Student: The target is rice glutaredoxin-C6: MALAKAKETVASAPVVVYSKSYCPFCVRVKKLFEQLGATFKAIELDGESDGSELQSALAEWTGQRTVPNVFINGKHIGGCDDTLALNNEGKLVPLLTEAGAIASSAKTTITA

The starting nanobody is: EVQLLESGGGEVQPGGSLRLSCAASGFTFSINSMSWYRQAPGKQREWVSVINSRGRTVYAESVKGRFTISRDNAKNTLYLQMSSLRAEDTAVYYCAKLKLRRRSVDFYWGQGTLVTVKP

In silico complex, binder last:
């Protein structure tokens, strides 16, 4: 049940961040997405009644128990360090753009 | 197999213009995002621009307002129109397509085309 729920949530949005409200690494990842103008869905595991079960299911599914646990276009990206590394390598914005996560306010509008 | 073939590079004076092309094959071009990267001598390869299948574009700040990415899905061709070129734009320019693997994000790359902006 928890695994199926996690997979459905990951499929529901271009970017999904499993998070805990007290976690500074989670805040850092959310701020990065905000700075890039990316939309994302945050699931605050510490506010979910089944948060522990979801976290265990994510660990079994992805091999990662820690938060932030980031998914883009259904692909498991990893944690804060993994997300920052993709950004530093110039890979994050193309990935977010392919996923349809970039809001119009974050890009130069080109009128054909 | 995925093939990306860049062309249109050359020498140009500062303030000049060039149009790069990338002929793509081996995948359904029209539904894939396409990117341009560049690599200056002694530097890491850096992202320049991306265009998705719906035509949404994003640019690196260093080229915004000077470069325009576009695509022609009927010709399976990606373009980069470069204007107001500067010496710091000198680099090998690469066409790129996302290659999503289980545990990594990478790209299929072309051979590159050299752009030289003479000082």
């Amino acid at each position: 049940m928890a695994l199926a729920k996690a997979k459905e949530t990951v499929a529901s949005a271009p970017v999904v961040v499993y998070s805990k409200s007290y976690c500074p690494f989670c805040v850092r990842v959310k701020k990065l997405f905000e700075q890039l103008g990316a939309t994302f869905k945050a699931i605050e595991l510490d506010g979910e009644s089944d948060g522990s079960e979801l976290q265990s299911a994510l660990a079994e599914w992805t091999g990662q128990r820690t938060v932030p646990n980031v998914f883009i276009n259904g692909k498991h990206i990893g944690g804060c360090d993994d997300t920052l590394a993709l950004n530093n390598e110039g890979k994050l914005v193309p990935l977010l753009t392919e996923a349809g996560a970039i809001a119009s306010s974050a890009k130069t509008t080109i009128t054909a | 197999e995925v093939q990306l073939l860049e062309s249109g590079g050359g020498e140009v004076q500062p303030g000049g213009s060039l149009r790069l092309s990338c002929a793509a094959s081996g995948f359904t071009f029209s539904i894939n995002s396409m990117s341009w990267y560049r690599q200056a001598p002694g530097k890491q390869r850096e992202w320049v621009s991306v265009i998705n299948s719906r035509g949404r574009t994003v640019y690196a700040e260093s080229v915004k307002g000077r470069f325009t990415i576009s695509r022609d899905n009927a010709k399976n061709t990606l373009y980069l129109q470069m204007s107001s070129l500067r010496a710091e734009d000198t680099a090998v320019y690469y066409c790129a397509k996302l290659k999503l693997r289980r545990r990594s994000v990478d790209f299929y790359w072309g051979q590159g085309t050299l752009v030289t902006v003479k000082p």

How does it sit on the target?

Tutor: Binder Y37, W47, V50, N52 and V58, from the framework and CDR2, cover the largely helical stretch from target G90 to T97. Binder S33 and L98 meet target E98. In CDR3, the binder's backbone hydrogen-bonds to target K75, while binder V105 lies against target K75 and L86. Numbering is sequential along each chain, not an antibody scheme. All structures and binding changes here are computed, with none confirmed by measurement.

Student: Call the best design so far the parent. I only have budget for variants that improve binding. Does binder R56->V qualify?

Tutor: It does; predicted binding rises sharply, and this becomes the parent. Both side chains at this CDR2 position rest against target loop residue S104, so the contacts don't explain the gain. A compact, uncharged valine may suit that loop better than a long, flexible arginine.

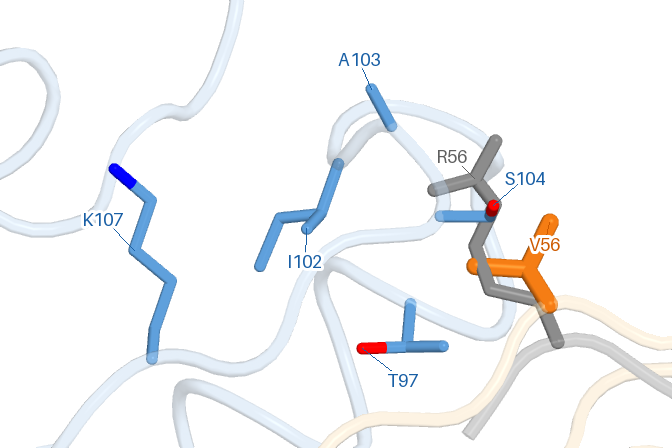
Binder R56->V near target T97, I102 and S104, with the old side chain gray, the new one orange and target residues blue. In every panel, a dashed line is a polar contact in that particular model; the description keeps to bonds found in a majority of the models.

Student: Is S35->Y with R102->Y predicted to improve on the parent?

Tutor: No, it is a large step backward, with no reliable pose. In the parent, binder S35 in CDR1 only grazes target P94, and binder R102 in CDR3 has no steady contact. A ring at binder position 35 may crowd the interface, but either replacement could be responsible.

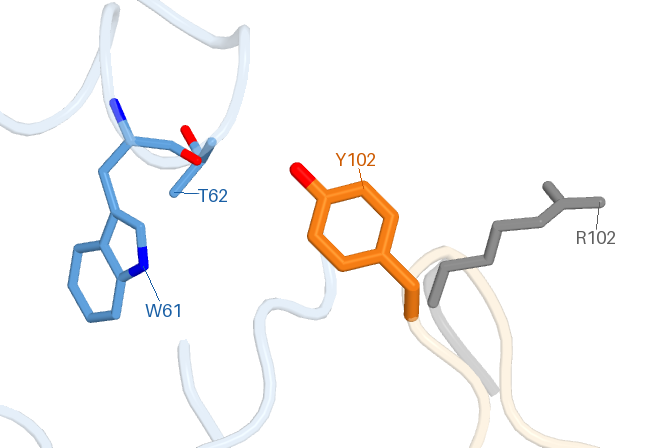
Binder R102->Y laid onto the parent's pose, near target W61 and T62.

Student: Are T57->S and V105->L tolerated together without loss of affinity?

Tutor: No, much of the predicted affinity is lost, and the binder's placement becomes uncertain. Binder T57 in CDR2 hardly reaches target S105, whereas binder V105 nestles against target L86 and K91, with a backbone hydrogen bond to the latter. That makes the longer leucine the likelier culprit, though it isn't isolated.

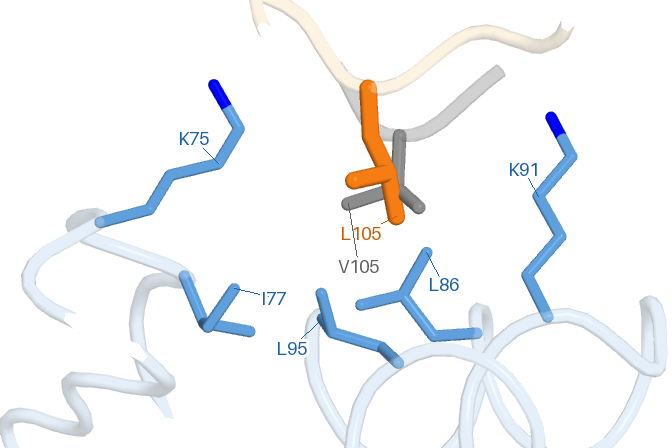
Binder V105->L among target K75, L86 and K91.

Student: Does L98->Y disrupt association with the target?

Tutor: Yes, modelled association is severely disrupted. Binder L98 in CDR3 sits against L95 and E98 on the target helix, and may fit there better than a broad tyrosine ring. There is no dependable pose to show the new contacts.

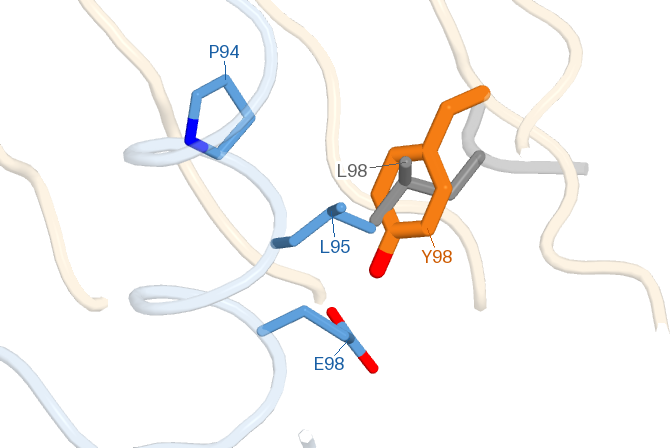
Binder L98->Y beside target P94, L95 and E98.

Student: What do N32->R and S33->A do to affinity?

Tutor: They raise predicted affinity, and both CDR1 replacements join the parent. Binder position 32 only brushes target E98, before and after. Binder A33 keeps the packing and backbone hydrogen bond to that glutamate, giving up serine's side-chain bond. Arginine may add charge attraction, or alanine may fit more easily, but the credit can't be divided.

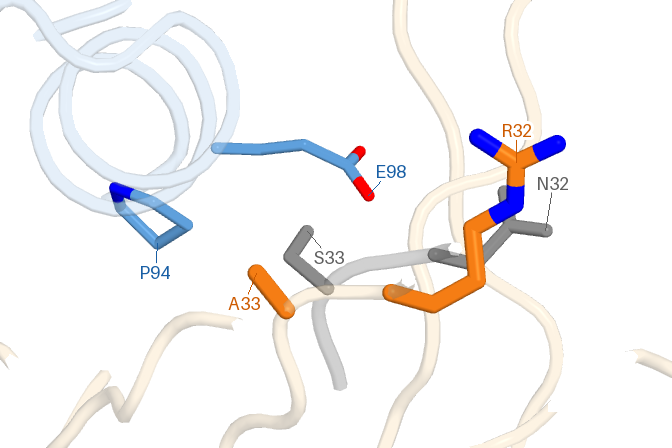
Binder S33->A and N32->R near target P94 and E98.

Student: Would T57->I make a stronger or a weaker candidate?

Tutor: Neither; it is predicted to be about equivalent, so the parent stays. Both residues hydrogen-bond to target S105 through the binder's backbone, which probably makes the side chain matter little.

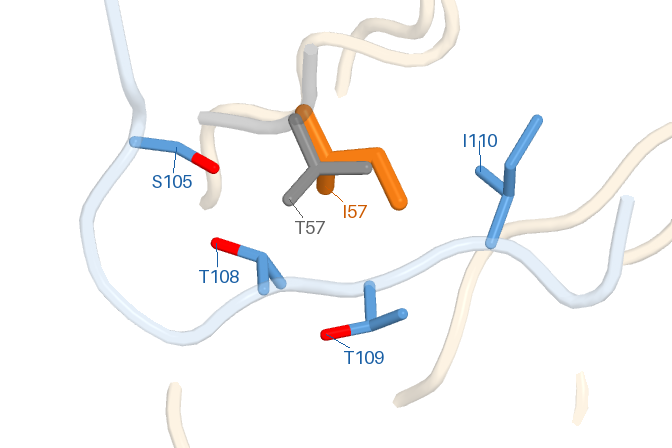
Binder T57->I near target S105, T108, T109 and I110.

Student: Does V58->N with V105->I earn a place in my budget?

Tutor: It doesn't; computed binding falls steeply. Binder V58 lies against target V93, I102 and T108. Asparagine keeps the first two and adds hydrogen bonds to target T97, A103 and S105, but binder V56 loses target I102. Binder I105 keeps its backbone bond to target K91 but stops packing against it. The new bonds may not repay the cost of stripping water from an amide, though either replacement could contribute.

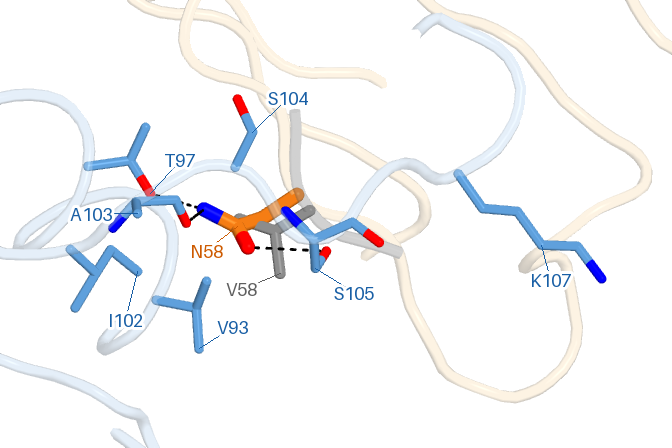
Binder V58->N among target V93, T97, I102, A103 and S105.

Student: Is N52->S expected to be an improvement?

Tutor: No, it comes out roughly equal and isn't kept. Binder N52 touches target T97 and hydrogen-bonds to its backbone, while the shorter serine scarcely reaches it. A salt bridge appears between binder R32 and target E98, so either that compensates or the lost contacts are worth little.

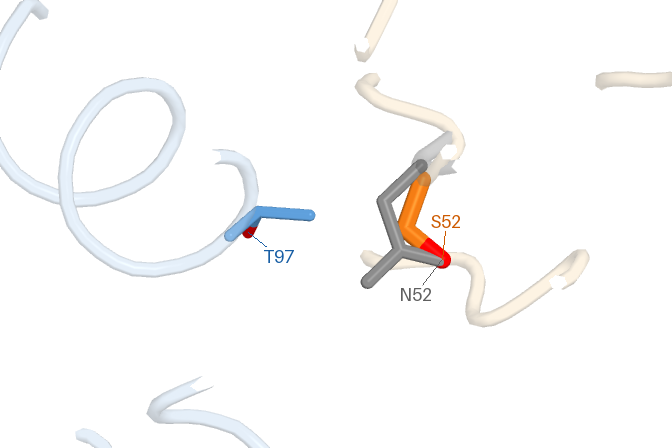
Binder N52->S beside target T97.

Student: Can the binder take V58->Y without losing affinity?

Tutor: No, predicted affinity drops a long way. The pose shifts, and tyrosine keeps target V93 but trades target I102 and T108 for packing and a hydrogen bond at target L36. Binder A33 loses target E98 and binder W47 loses target V93, although binder R32 gains its salt bridge. The ring seems too large for the original seating.

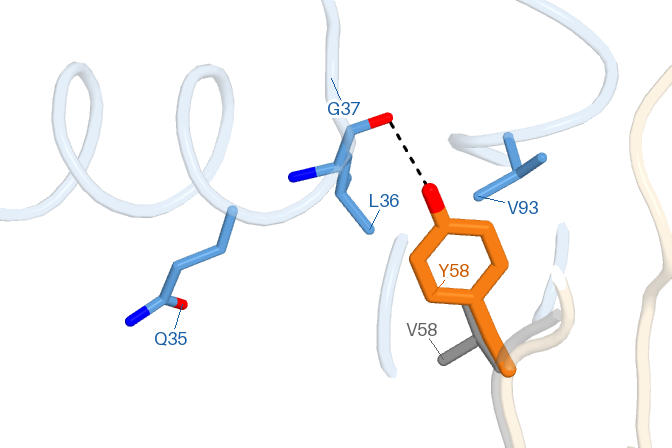
Binder V58->Y near target L36 and V93, with the old binder laid onto the new pose.

Student: Does L100->S with V105->G disrupt association?

Tutor: Yes, heavily in the prediction, and no convincing pose emerges. Binder L100 in CDR3 only skims target K75 and L95, while binder V105 fits against target K75, L86 and K91. Glycine removes that side chain and loosens the backbone, a plausible cause, though the serine may share the blame.

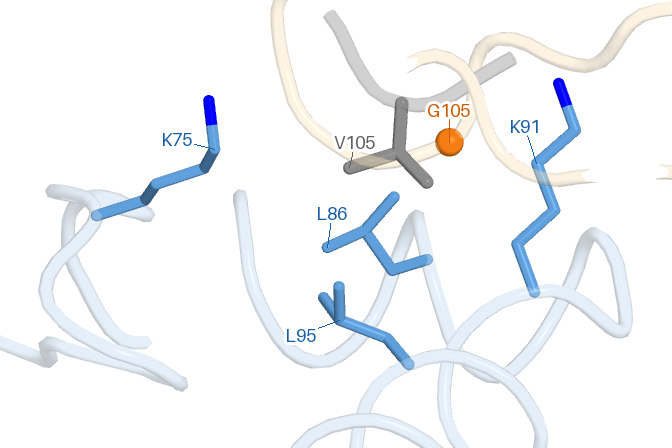
Binder V105->G among target K75, L86, K91 and L95.

Student: What does L98->Y do to affinity on this parent, paired with R102->N?

Tutor: The pair lowers predicted affinity. Tyrosine keeps leucine's partners and hydrogen-bonds to target E98 and the backbone of target P94. Binder N102 bonds to the backbone of target H76, where arginine only grazed target K75. However, binder V105 loses its packing with target K75 and L86, and binder R101 loses its bond to that lysine. Making room for the ring may unsettle the rest of CDR3.

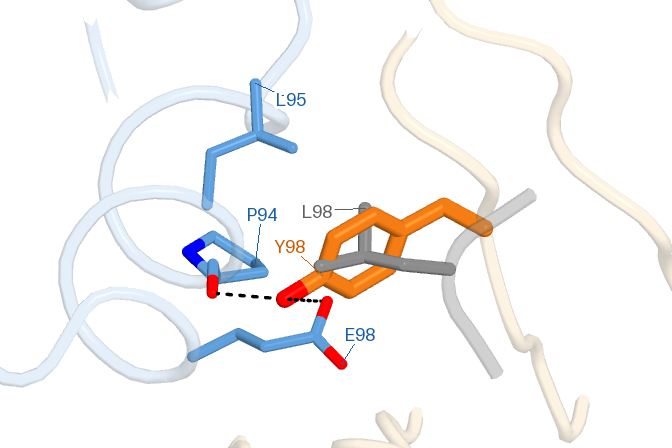
Binder L98->Y with target P94, L95 and E98.

Student: Would S35->K with G55->R be stronger or weaker?

Tutor: Much weaker, the prediction suggests, with no trustworthy pose. Binder S35 and CDR2 residue G55 make only glancing contact with target P94 and S105, respectively, so lost contacts explain little. Long, charged side chains may lack room there, or CDR2 may need glycine's flexibility.

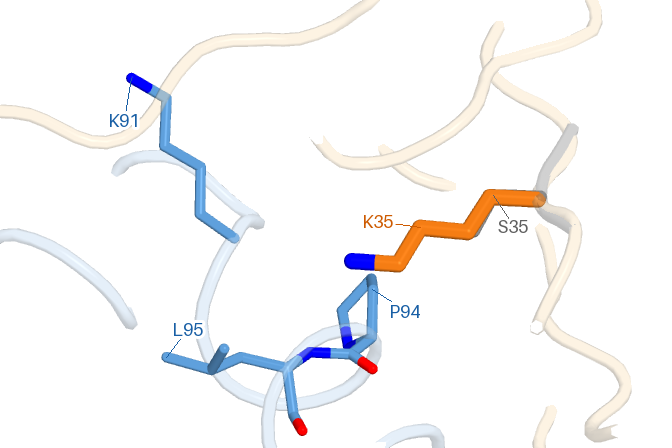
Binder S35->K laid onto the parent's pose, near target K91, P94 and L95.

Student: Does T57->I with Y59->L improve on the parent?

Tutor: No, predicted binding is about level, and neither is kept. Binder I57 lacks the backbone bond to target S105 and just brushes target T109. Binder L59 loses tyrosine's faint touch on target T108. These CDR2 contacts appear to contribute little.

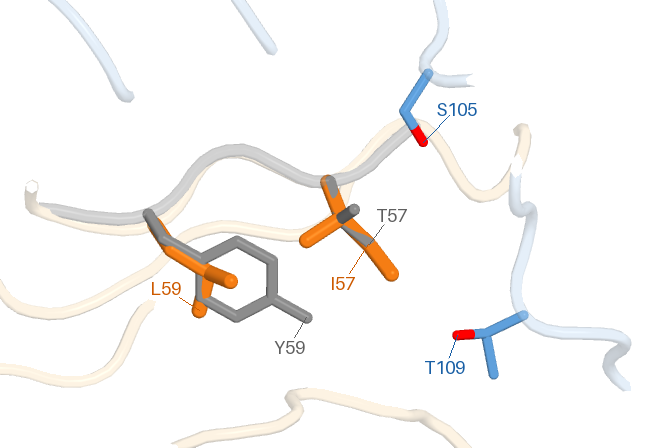
Binder T57->I and Y59->L near target S105 and T109.

Student: Is V50->Q with V105->Y tolerated?

Tutor: No, the expected affinity loss is large, and the pose is unresolved. Binder V50 rests on target P94 and T97, and binder V105 on target K75, L86 and K91. Both compact nonpolar side chains become larger and more polar, and either change could spoil the fit.

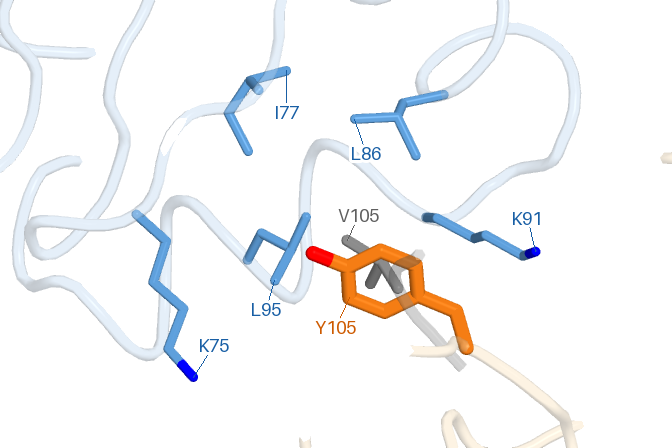
Binder V105->Y among target K75, I77, L86 and K91.

Student: Does L98->K interfere with association?

Tutor: Yes, computed association suffers badly, leaving no reliable pose. Lysine might seem a partner for target E98, but binder L98 also contacts the nonpolar target L95. Together with the tyrosine variants, this suggests the site prefers leucine's shape and lack of polarity.

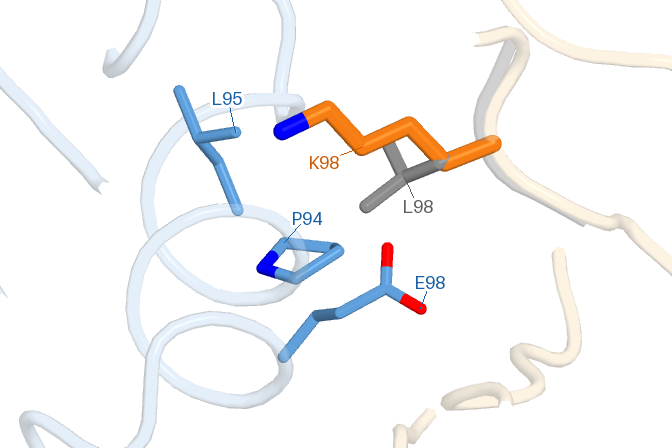
Binder L98->K laid onto the parent's pose, beside target P94, L95 and E98.

Student: How do R101->G and F107->L affect affinity?

Tutor: They raise it in the prediction, and both CDR3 replacements enter the parent. Binder G101 retains the backbone bond to target K75, which needs no side chain. Binder L107 keeps phenylalanine's contact with target K91 but not with target P94. Salt bridges form from binder D106 to target K91 and from binder R32 to target E98. Smaller residues may let the loop settle better, though neither replacement is isolated.

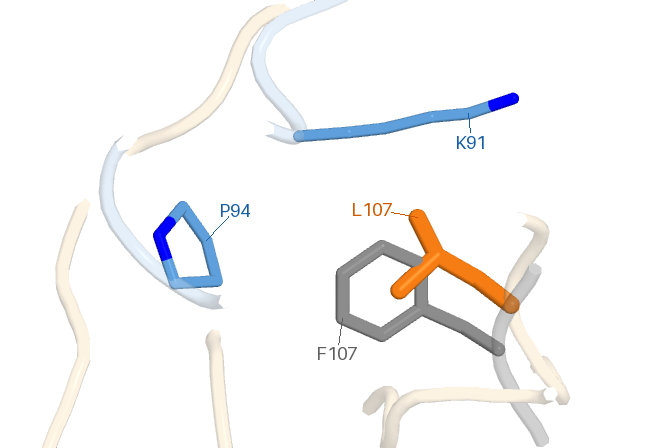
Binder F107->L beside target K91 and P94.

Student: Does A33->S with V105->I qualify for my budget?

Tutor: It doesn't; predicted binding goes down. Binder S33 still touches target E98 but lacks alanine's backbone bond. Binder I105 again loses packing with target K91, and binder S104 loses its backbone bond to target K75. One extra carbon may displace CDR3, although the return to serine could also matter.

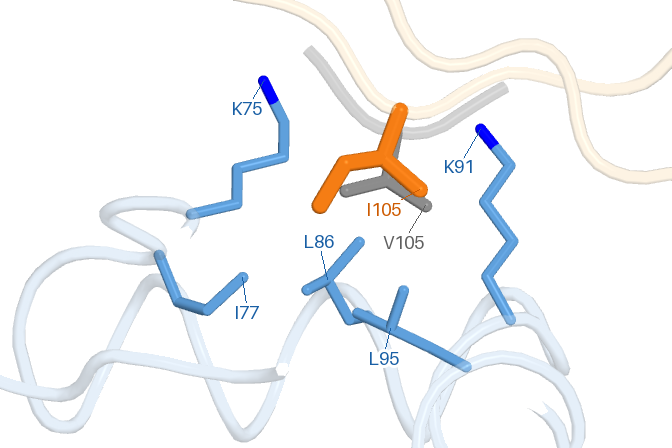
Binder V105->I among target K75, L86 and K91.

Student: Is Y59->V with V105->L predicted to beat the parent?

Tutor: No, it falls far behind. Binder position 59 merely swaps a faint contact with target I110 for one with target T108. Binder L105 keeps target L86 and its own backbone bond, but stops packing against target K75 and K91. Binder S104 loses its bond to target K75, and binder L98 trades target E98 for P94. Leucine probably fits valine's niche poorly.

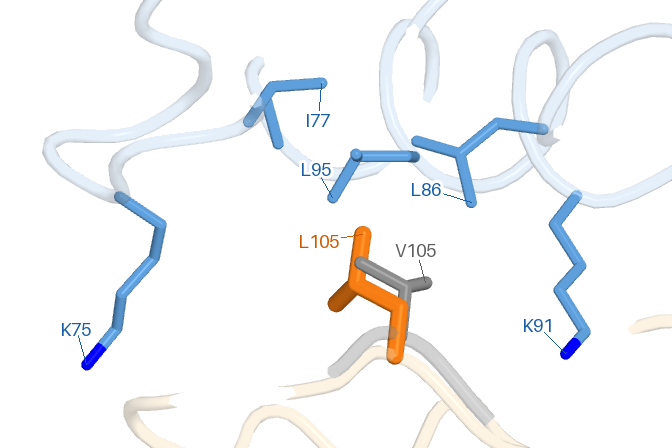
Binder V105->L with target K75, I77, L86, K91 and L95.

Student: Which design is best overall?

Tutor: The one carrying R56->V, N32->R, S33->A, R101->G and F107->L. It has a confidently modelled interface and is predicted to bind far better than the start: EVQLLESGGGEVQPGGSLRLSCAASGFTFSIRAMSWYRQAPGKQREWVSVINSRGVTVYAESVKGRFTISRDNAKNTLYLQMSSLRAEDTAVYYCAKLKLGRRSVDLYWGQGTLVTVKP

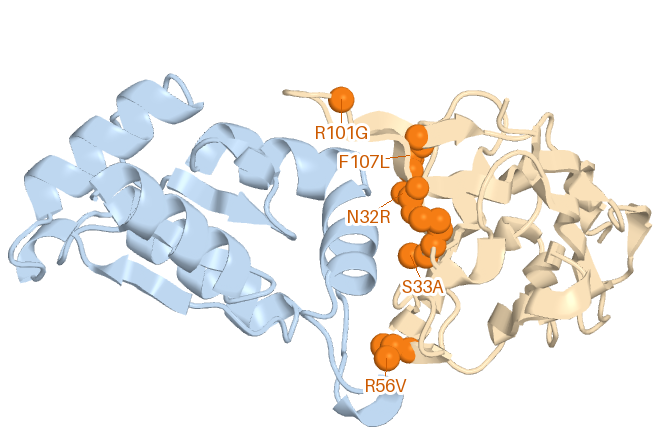
The whole final complex, with the target pale blue, the binder pale orange and side chains that differ from the start as orange spheres.

Student: So what does this target want from a binder?

Tutor: The predictions favor compact nonpolar side chains. Binder V56 and V58 meet target I102, binder L98 meets target L95 and E98, and binder V105 fits among target K75, L86 and K91. Every variant replacing that last valine fares worse, though each carries a second replacement. Binder Y37, W47 and V50 cover target G90 to T97, but their individual worth is untested.

Around this core, the favored design has CDR3 backbone bonds to target K75, a small residue at binder position 33, and salt bridges from binder R32 to target E98 and binder D106 to target K91. Binder G101 and L107 are favored as a pair, while binder positions 52, 57 and 59 accept some change.

The predictions argue against bulky or polar residues at binder positions 58 and 98, resizing binder V105 and, less certainly, enlarging binder S35. Extra hydrogen bonds do not rescue the variants here that disturb the close packing.